# Designing a minibinder against fatty acyl-CoA reductase

The target is a fatty acyl-CoA reductase from rosids, possibly a single domain of it.

Target sequence: MDQSESILGYLHNKTILITGATGFLGMVLVEKILRVQPNVKRLYLLLRAPDAKSATYRMNNEILGKELFKVLRETRGEDFDSFVSQKVIALPGDIGFENLGMKDVVLMENMCNEIQIIVNSAANTKFDER

Starting binder: MENIMEKFFEFILEIAEELDLTDEQKKGVENFADILVAILAIAKSKNSKLVKKIIKQIQKTYKAAKKAPSSEEAGKIGFKYAKKIMKIVKKAQ

Computed backbone of the complex, before any changes:
């Protein structure tokens, strides 16, 4: 029996890869998922950055630090940082490069084994983002 | 598969109603819904081979859309590849 007929039920305990997460639509999607389905298992955000530390810094400042996330921060309070560190993982990579630009083959393989949903939100940023 | 696509569209369109967005932001959300940026549903079970196939199609979509002469042409390319991806997912289920 399919227990995920609602969109919220469909997202429950799922591992999701999101491309284009620094775009407006990507950011609002991340915020809405975390706010309305906190039991999502994990969100992988593919971000252009030279390493994992830089990718995480970019995520915190360019995505999670935006005004859009004010309600989620207020709702979770002191739990916010713990919640997002467990749920959201920034991946240093580039959709245009082989293996998503990820040099860590083991990480790439593990990610592919866990992903259940892929959201491609990068399609509308073509000319302005060279 | 189509049912999930429609539900995800509604989920995204609700954002425009929930956030009291500026006109520019609303247009961005509507363009997303109109262009049909593919929401890729992997089967209920994990399948790394399928994931890799879909990632490759997304990369092809990105490369083709990057070369498009206009937003309209890029959207048509996105729609074309989204249909291909949905067929791949359907066959794997």
């Amino acid at each position: 029996m399919d227990q995920s007929e609602s969109i919220l039920g469909y997202l429950h305990n799922k591992t999701i890869l999101i491309t284009g997460a620094t775009g407006f639509l990507g950011m609002v999607l991340v915020e809405k998922i975390l706010r309305v389905q906190p039991n999502v298992k994990r969100l992988y955000l593919l971000l252009r950055a030279p390493d994992a530390k830089s990718a995480t810094y970019r995520m915190n400042n360019e995505i999670l630090g935006k005004e859009l996330f004010k309600v989620l921060r207020e709702t979770r309070g002191e739990d916010f940082d713990s919640f997002v560190s467990q749920k959201v993982i920034a991946l240093p990579g580039d959709i245009g490069f082989e293996n998503l630009g990820m040099k860590d083959v083991v990480l790439m393989e593990n990610m592919c084994n866990e992903i259940q949903i892929i959201v491609n939100s990068a399609a509308n940023t073509k000319f302005d983002e060279r | 598969m189509e049912n999930i696509m429609e539900k995800f569209f509604e989920f995204i369109l609700e954002i425009a109603e929930e956030l009291d967005l500026t006109d520019e932001q609303k247009k961005g959300v509507e363009n997303f819904a109109d262009i049909l940026v593919a929401i890729l549903a992997i089967a209920k079970s994990k399948n790394s081979k399928l994931v890799k196939k879909i990632i490759k199609q997304i990369q092809k979509t990105y490369k083709a859309a990057k070369k498009a002469p206009s937003s309209e042409e890029a959207g048509k390319i996105g729609f074309k590849y989204a249909k291909k991806i949905m067929k791949i997912v359907k066959k794997a289920q």

All structures and binding effects here are predictions, obtained by evaluating modelled interfaces rather than by measurement.

## E18D+F32Y+A38L

What E18D+F32Y+A38L produces in our first mutant is essentially unaltered predicted binding. On the binder's first helix, D18 keeps the salt bridge to target K32 but loses the one to R35. On the second, Y32 still rests against target L25 and S121 and adds a hydrogen bond to the S121 backbone. L38 only grazes the target. Gain and loss may cancel, and the starting design remains the parent.

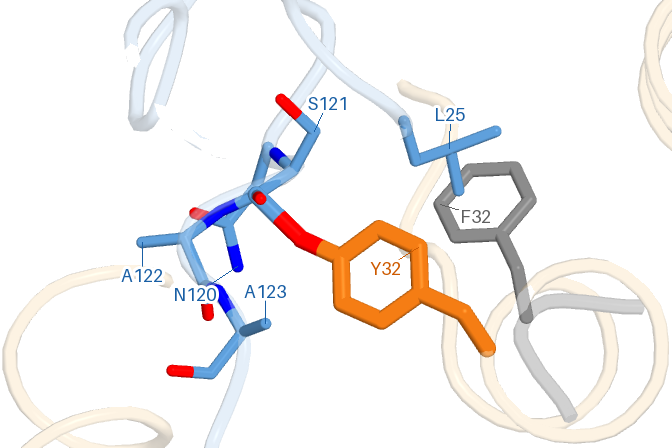
F32Y near target L25 and S121, with the old side chain gray, the new one orange and target residues blue. Throughout, dashed lines are the polar contacts of just the one model drawn; only those that persist from model to model count as bonds in the text.

## E14M+F32E+K46Y+A68V

Predicted affinity after E14M+F32E+K46Y+A68V stands below that of the parent. M14 cannot form the salt bridge to target K32, while E32 leaves S121 and puts a charge beside the target's nonpolar L25. Either could be costly. Y46 touches target N113 as the lysine did, and V68 gains a backbone hydrogen bond to target K126. We keep the parent.

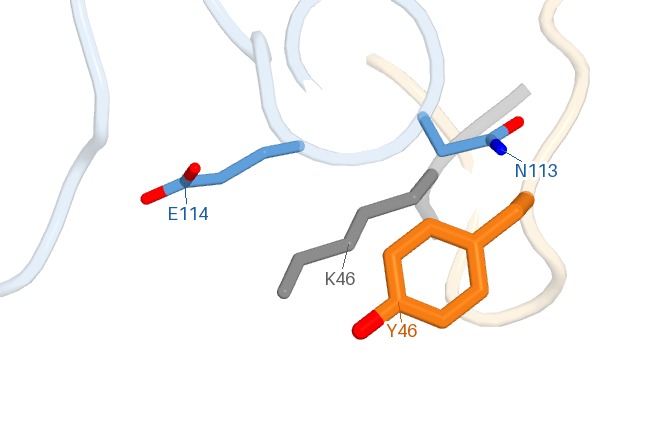
K46Y beside target N113 and E114, with the old binder laid onto the new pose.

## L19Y+Q59R+A65V

Under L19Y+Q59R+A65V, the interface is expected to become stronger. In a binder loop, Y19 keeps leucine's contacts with target V28 and L68 and adds hydrogen bonds to E31, R35 and the K32 backbone. Tyrosine seems to suit this boundary between greasy and charged surface.

On the third helix, R59 trades glutamine's hydrogen bonds to the target backbone for packing along G96, F97 and E98. V65 reaches target A123 and T125, where alanine had no steady contact. We cannot divide the credit, and all three replacements enter the new parent.

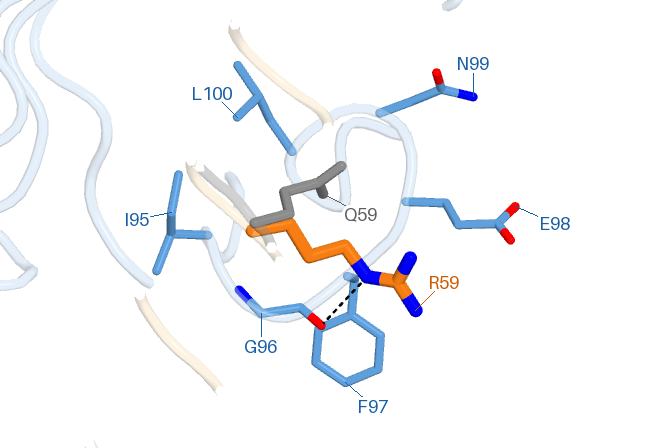
Q59R along the target loop from I95 to L100.

## F11Y+I15D+V51K+R59Y

It seems that F11Y+I15D+V51K+R59Y, placed in the parent, is strongly unfavorable to predicted binding. Y11 brings a hydroxyl into a hydrophobic patch and loses target L29 and I33. D15 abandons target V28 for salt bridges to K32 and R35, while binder E18 loses its bridge to K32. K51 adds hydrogen bonds to the backbone around target C112, and Y59 keeps arginine's neighbors. The likely lesson is that new polar bonds do not pay for disrupting nonpolar packing. The parent stays.

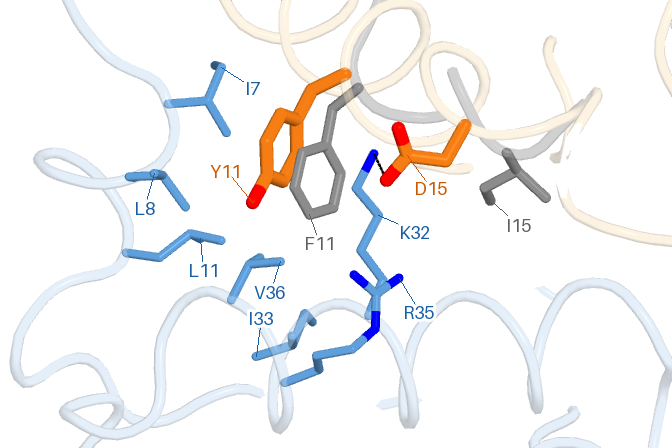
F11Y and I15D among target I7, L8, L11, K32, I33, R35 and V36.

## E24Q+K52L+R59L

With E24Q+K52L+R59L, the model gives weaker binding and a shifted pose. L52 gives up the salt bridge to target E109 and the contact with C112. L59 moves from target G96–E98 to G93–I95, and Q24 merely brushes target F127. Binder S48 also lets go of target N113, so the third helix may be less well seated. We discard this mutant.

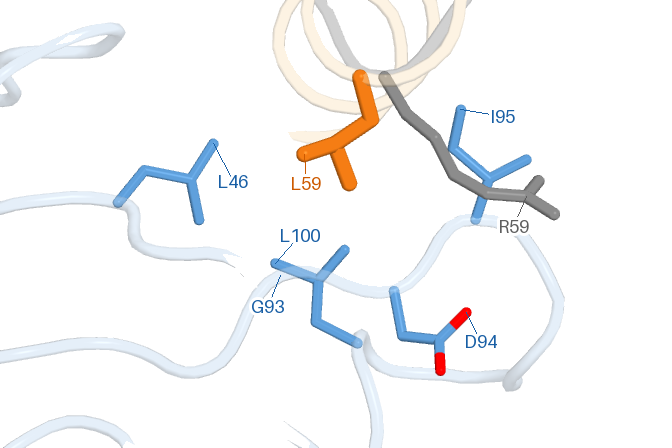
R59L near target G93, D94 and I95, with the old binder laid onto the new pose.

## F32L+I35L+V37A+S71D

Computed affinity after F32L+I35L+V37A+S71D is about level with the parent's. L32 keeps target L25 but loses S121. Binder positions 35 and 37 have no steady contact before or after, and D71 hardly reaches target K126. The aromatic ring at 32 looks dispensable, but we carry nothing forward.

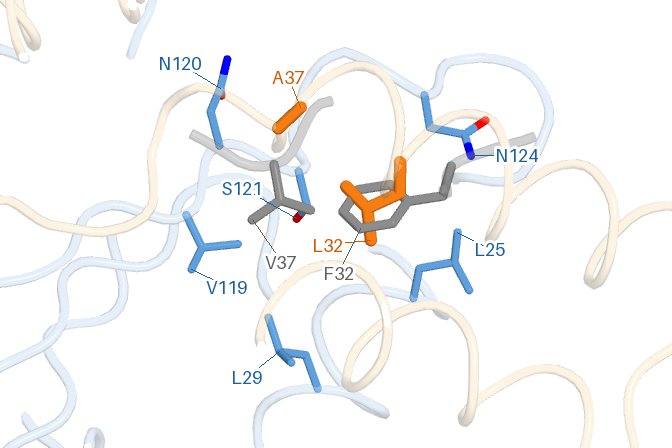
F32L and V37A near target L25, L29 and V119–S121.

## E14Y+N31D+A38S

Under E14Y+N31D+A38S, the modelled interface becomes weaker. Y14 lies against target K32 but cannot pair with its charge, and binder F11 and Y19 lose their backbone hydrogen bonds to that lysine. D31 and S38 make only glancing contacts. As with E14M, suspicion falls on the missing salt bridge, although neither mutant isolates it. The parent is retained.

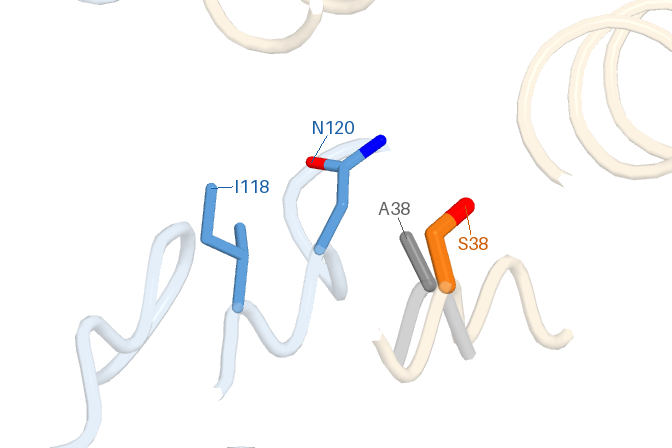
A38S beside target I118 and N120.

## S48P+A74T

S48P+A74T appears inconsequential for predicted binding. Near the start of the third helix, where proline is often tolerated, P48 still sits against target C112 and N113 but loses serine's hydrogen bond to N113. T74 just skims target A123 and K126. That hydrogen bond may matter little, and the parent is unchanged.

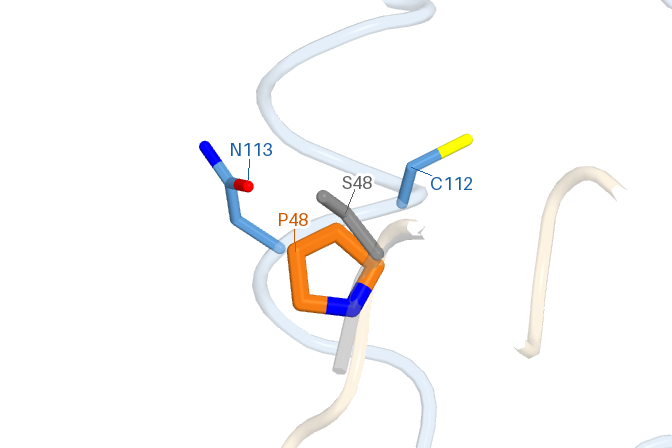
S48P next to target C112 and N113.

## F32W+V51R

What F32W+V51R produces is weaker predicted binding. W32 spreads beyond target L25 and S121 to L29 and N124. R51 forms hydrogen bonds to target N113 and the C112 backbone, but loses valine's packing on I115, and binder S48 is disengaged from C112 and N113. Perhaps a long, charged side chain fits poorly here, or perhaps tryptophan is too bulky. We take neither replacement.

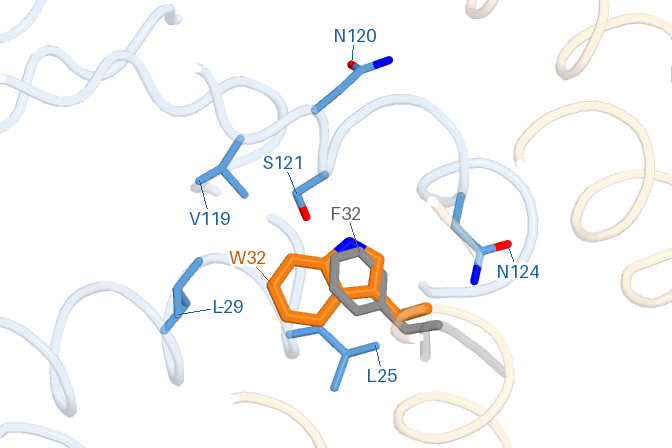
F32W among target L25, L29, S121 and N124.

## L21K+V51A+K52H

Affinity after L21K+V51A+K52H is predicted to fall below the parent's. In the binder loop, K21 loses leucine's hydrophobic contact with target F24. A51 still meets target C112 and I115, though with less surface to offer, and H52 reduces the salt bridge with target E109 to a hydrogen bond. Each plausibly contributes, and we stay with the parent.

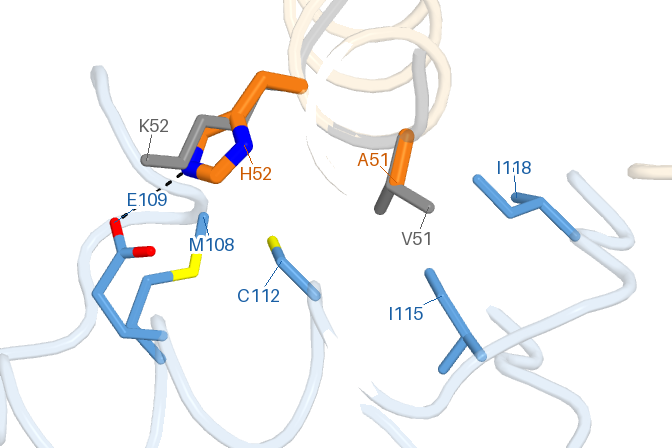
V51A and K52H facing target E109, C112 and I115.

## E24A+F32I+A74S

Under E24A+F32I+A74S, the interface is expected to be neither stronger nor weaker. I32 behaves like the earlier leucine, holding target L25 and releasing S121. Binder position 24 remains out of steady contact, and S74 picks up target T125. Position 32 evidently accepts several hydrophobic shapes. The parent carries on as it is.

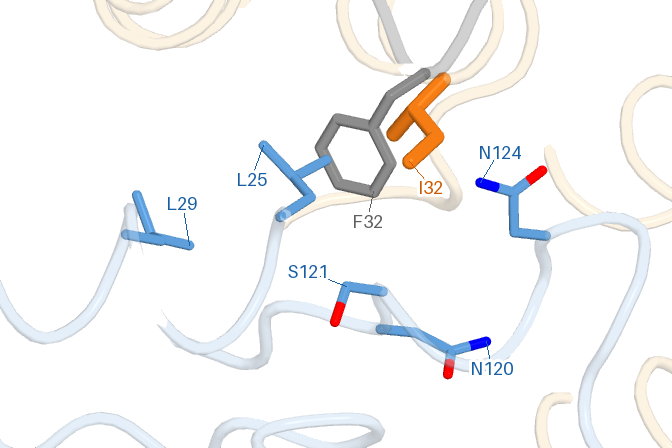
F32I near target L25, L29 and S121.

## F32L+V37I+N47R+S48K

It seems that F32L+V37I+N47R+S48K is favorable to predicted binding. R47 hydrogen-bonds to the backbone of target N113, where asparagine had no steady contact. K48 gives up serine's hydrogen bond but keeps packing on target C112 and N113 and adds a salt bridge to E109. I37 lightly touches target I117 and I118, while L32 has no steady contact here.

Since F32L appeared earlier in a neutral mutant, the basic pair is the likelier source of the gain, fitting the acidic end of this target helix. All four replacements go into the new parent.

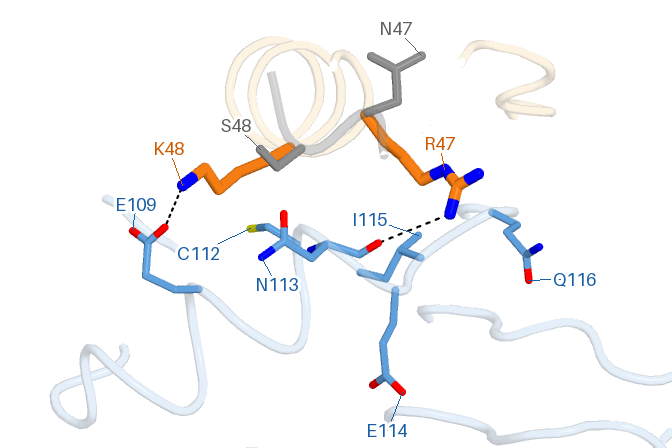
S48K and N47R beside target E109, C112, N113 and E114.

## E6K+L36G

E6K+L36G produces tighter binding in the model. Binder position 6 has no steady target contact with either charge. G36 loses leucine's packing on target N120 but preserves the hydrogen bond between their backbones. Meanwhile the second helix gains contacts, with binder E24 and K27 meeting target F127 and the G28 backbone bonding to target N124. Glycine may let this region settle differently, though a charge effect from K6 remains possible. This mutant becomes the parent.

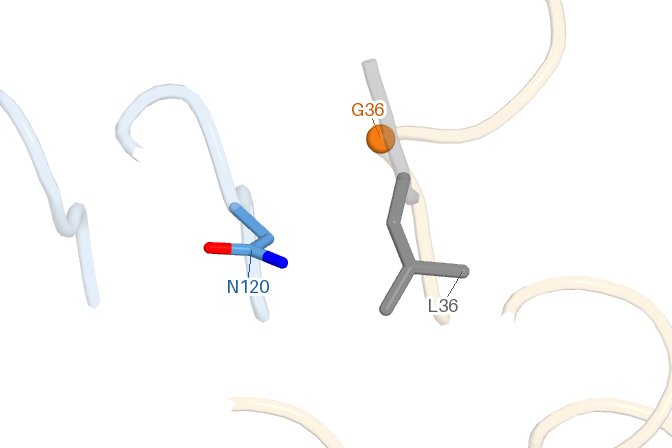
L36G next to target N120.

## K6E+L32F+I55F+T61Q

Predicted affinity after K6E+L32F+I55F+T61Q stands below that of the parent. E6 remains out of contact, but the others all reach further. F32 adds target L25, L29 and V119. F55 extends from target N99 and L100 to L17, M111 and C112, and Q61 hydrogen-bonds to target N120. Yet binder K27 and N31 lose target F127, and N31 loses its bond to N124. The added bulk may unseat the second helix. We keep the parent.

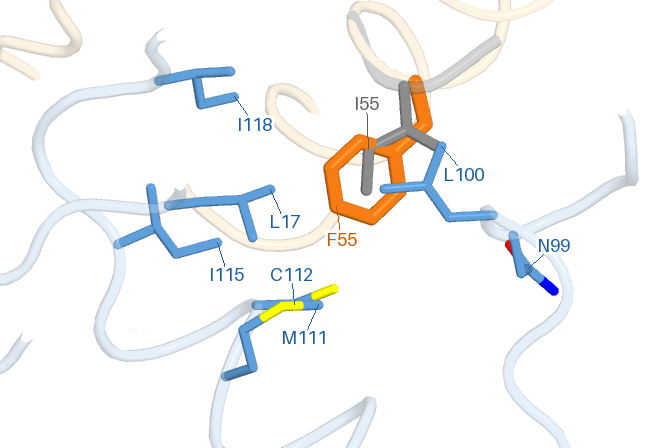
I55F among target L17, N99, L100, M111 and C112.

## I4T+F8E+F11N+I39V

Under I4T+F8E+F11N+I39V, the modelled interface becomes much weaker. Binder F11 had nestled among target I7, L8, L11, K32, I33 and V36, whereas N11 holds none of them. T4 loses target I7 and Y10, E8 retains only I7, and V39 slips back from Y10. The salt bridge from binder E14 also disappears. Stripping the first helix of its hydrophobic face very likely explains the loss, and the mutant is dropped.

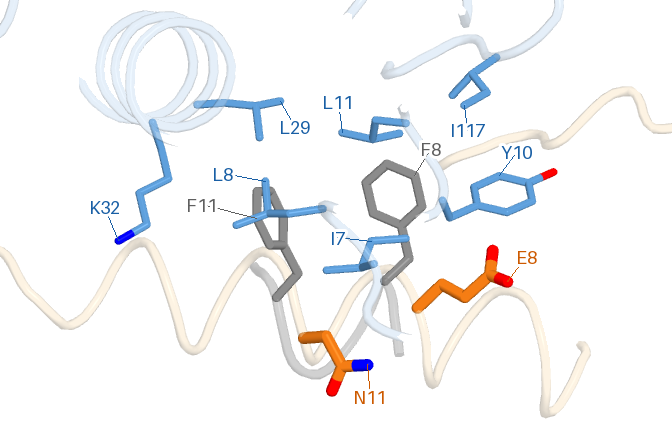
F11N and F8E facing target I7, L8, Y10, L11 and K32.

## E18P+G36D+I54A+Y62L

E18P+G36D+I54A+Y62L appears strongly unfavorable to predicted binding. The model cannot place this mutant reliably, so we can reason only from the old contacts. E18 paired with target K32, and proline could also distort its helix. G36 bonded to the backbone of target N120, I54 covered target I118, and Y62 lay against target I95, G96 and A122. No single culprit can be named, and the parent stands.

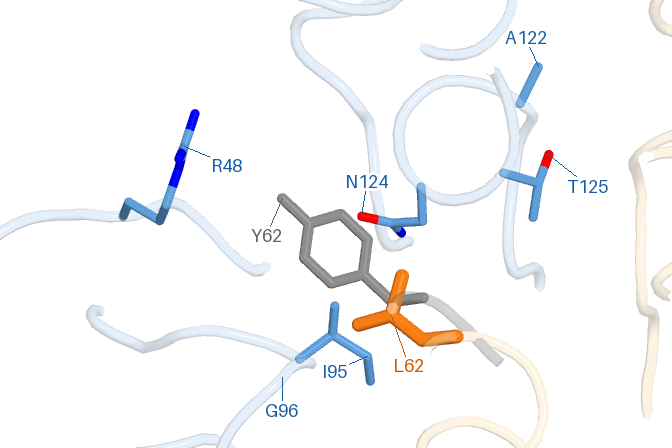
Y62L near target I95, G96 and A122.

## I54V+I58R

What I54V+I58R produces is weaker predicted binding. The shorter V54 scarcely reaches target I118. R58 leaves target I95 for T19 and L46 and hydrogen-bonds to N120, N124 and the S121 backbone. Once again the binder's second helix loses contacts with target F127 and N124. Fitting a large charged group here probably costs more than its bonds return, though the thinner packing at 54 may also matter. We keep the parent.

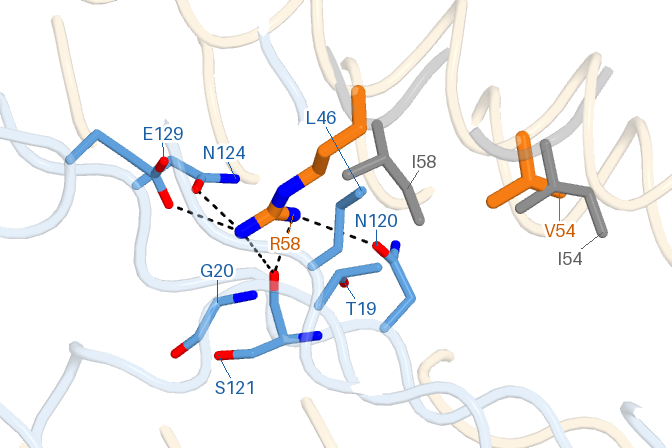
I58R and I54V near target T19, L46, N120, S121 and N124, with the old binder laid onto the new pose.

## What the predictions favor

The best design is the E6K+L36G mutant, which also carries L19Y+Q59R+A65V and F32L+V37I+N47R+S48K. It is predicted to bind far better than the start, with a confidently modelled interface.

Final binder: MENIMKKFFEFILEIAEEYDLTDEQKKGVENLADIGIAILAIAKSKRKKLVKKIIKQIRKTYKAVKKAPSSEEAGKIGFKYAKKIMKIVKKAQ

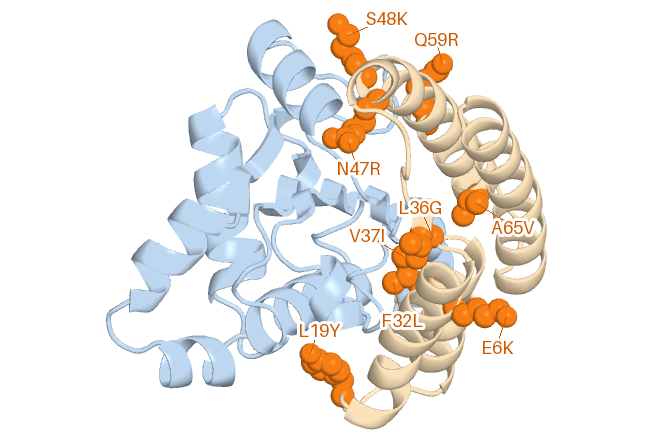
The final complex, with the target pale blue, the binder pale orange and side chains that differ from the start as orange spheres.

Because replacements came in groups, our preferences at individual positions are inferences. The predictions favor a hydrophobic first helix, with binder I4, F8, F11 and I15 covering the target surface around I7, Y10, L11, V28 and I33, and binder L21 on target F24. At the edge, they favor acids at binder 14 and 18 for target K32, and tyrosine at 19 for target E31 and R35.

In the middle, binder residues 36 to 40 pair their backbone with the target's Q116–N120 strand, with glycine favored at 36. Binder position 32 accepts a moderate hydrophobe, and the second helix does best resting against target N124 and F127.

On the third helix, the predictions favor basic residues at binder 47 and 48 near target E109 and N113, with lysine retained at 52. They favor branched aliphatic side chains at 51, 54, 55 and 58, and R59 and Y62 along the target's I95–F97 loop.

They disfavor charge or polarity in the hydrophobic core, removal of the acid at binder 14, and extra bulk that gains local contacts while loosening neighboring ones.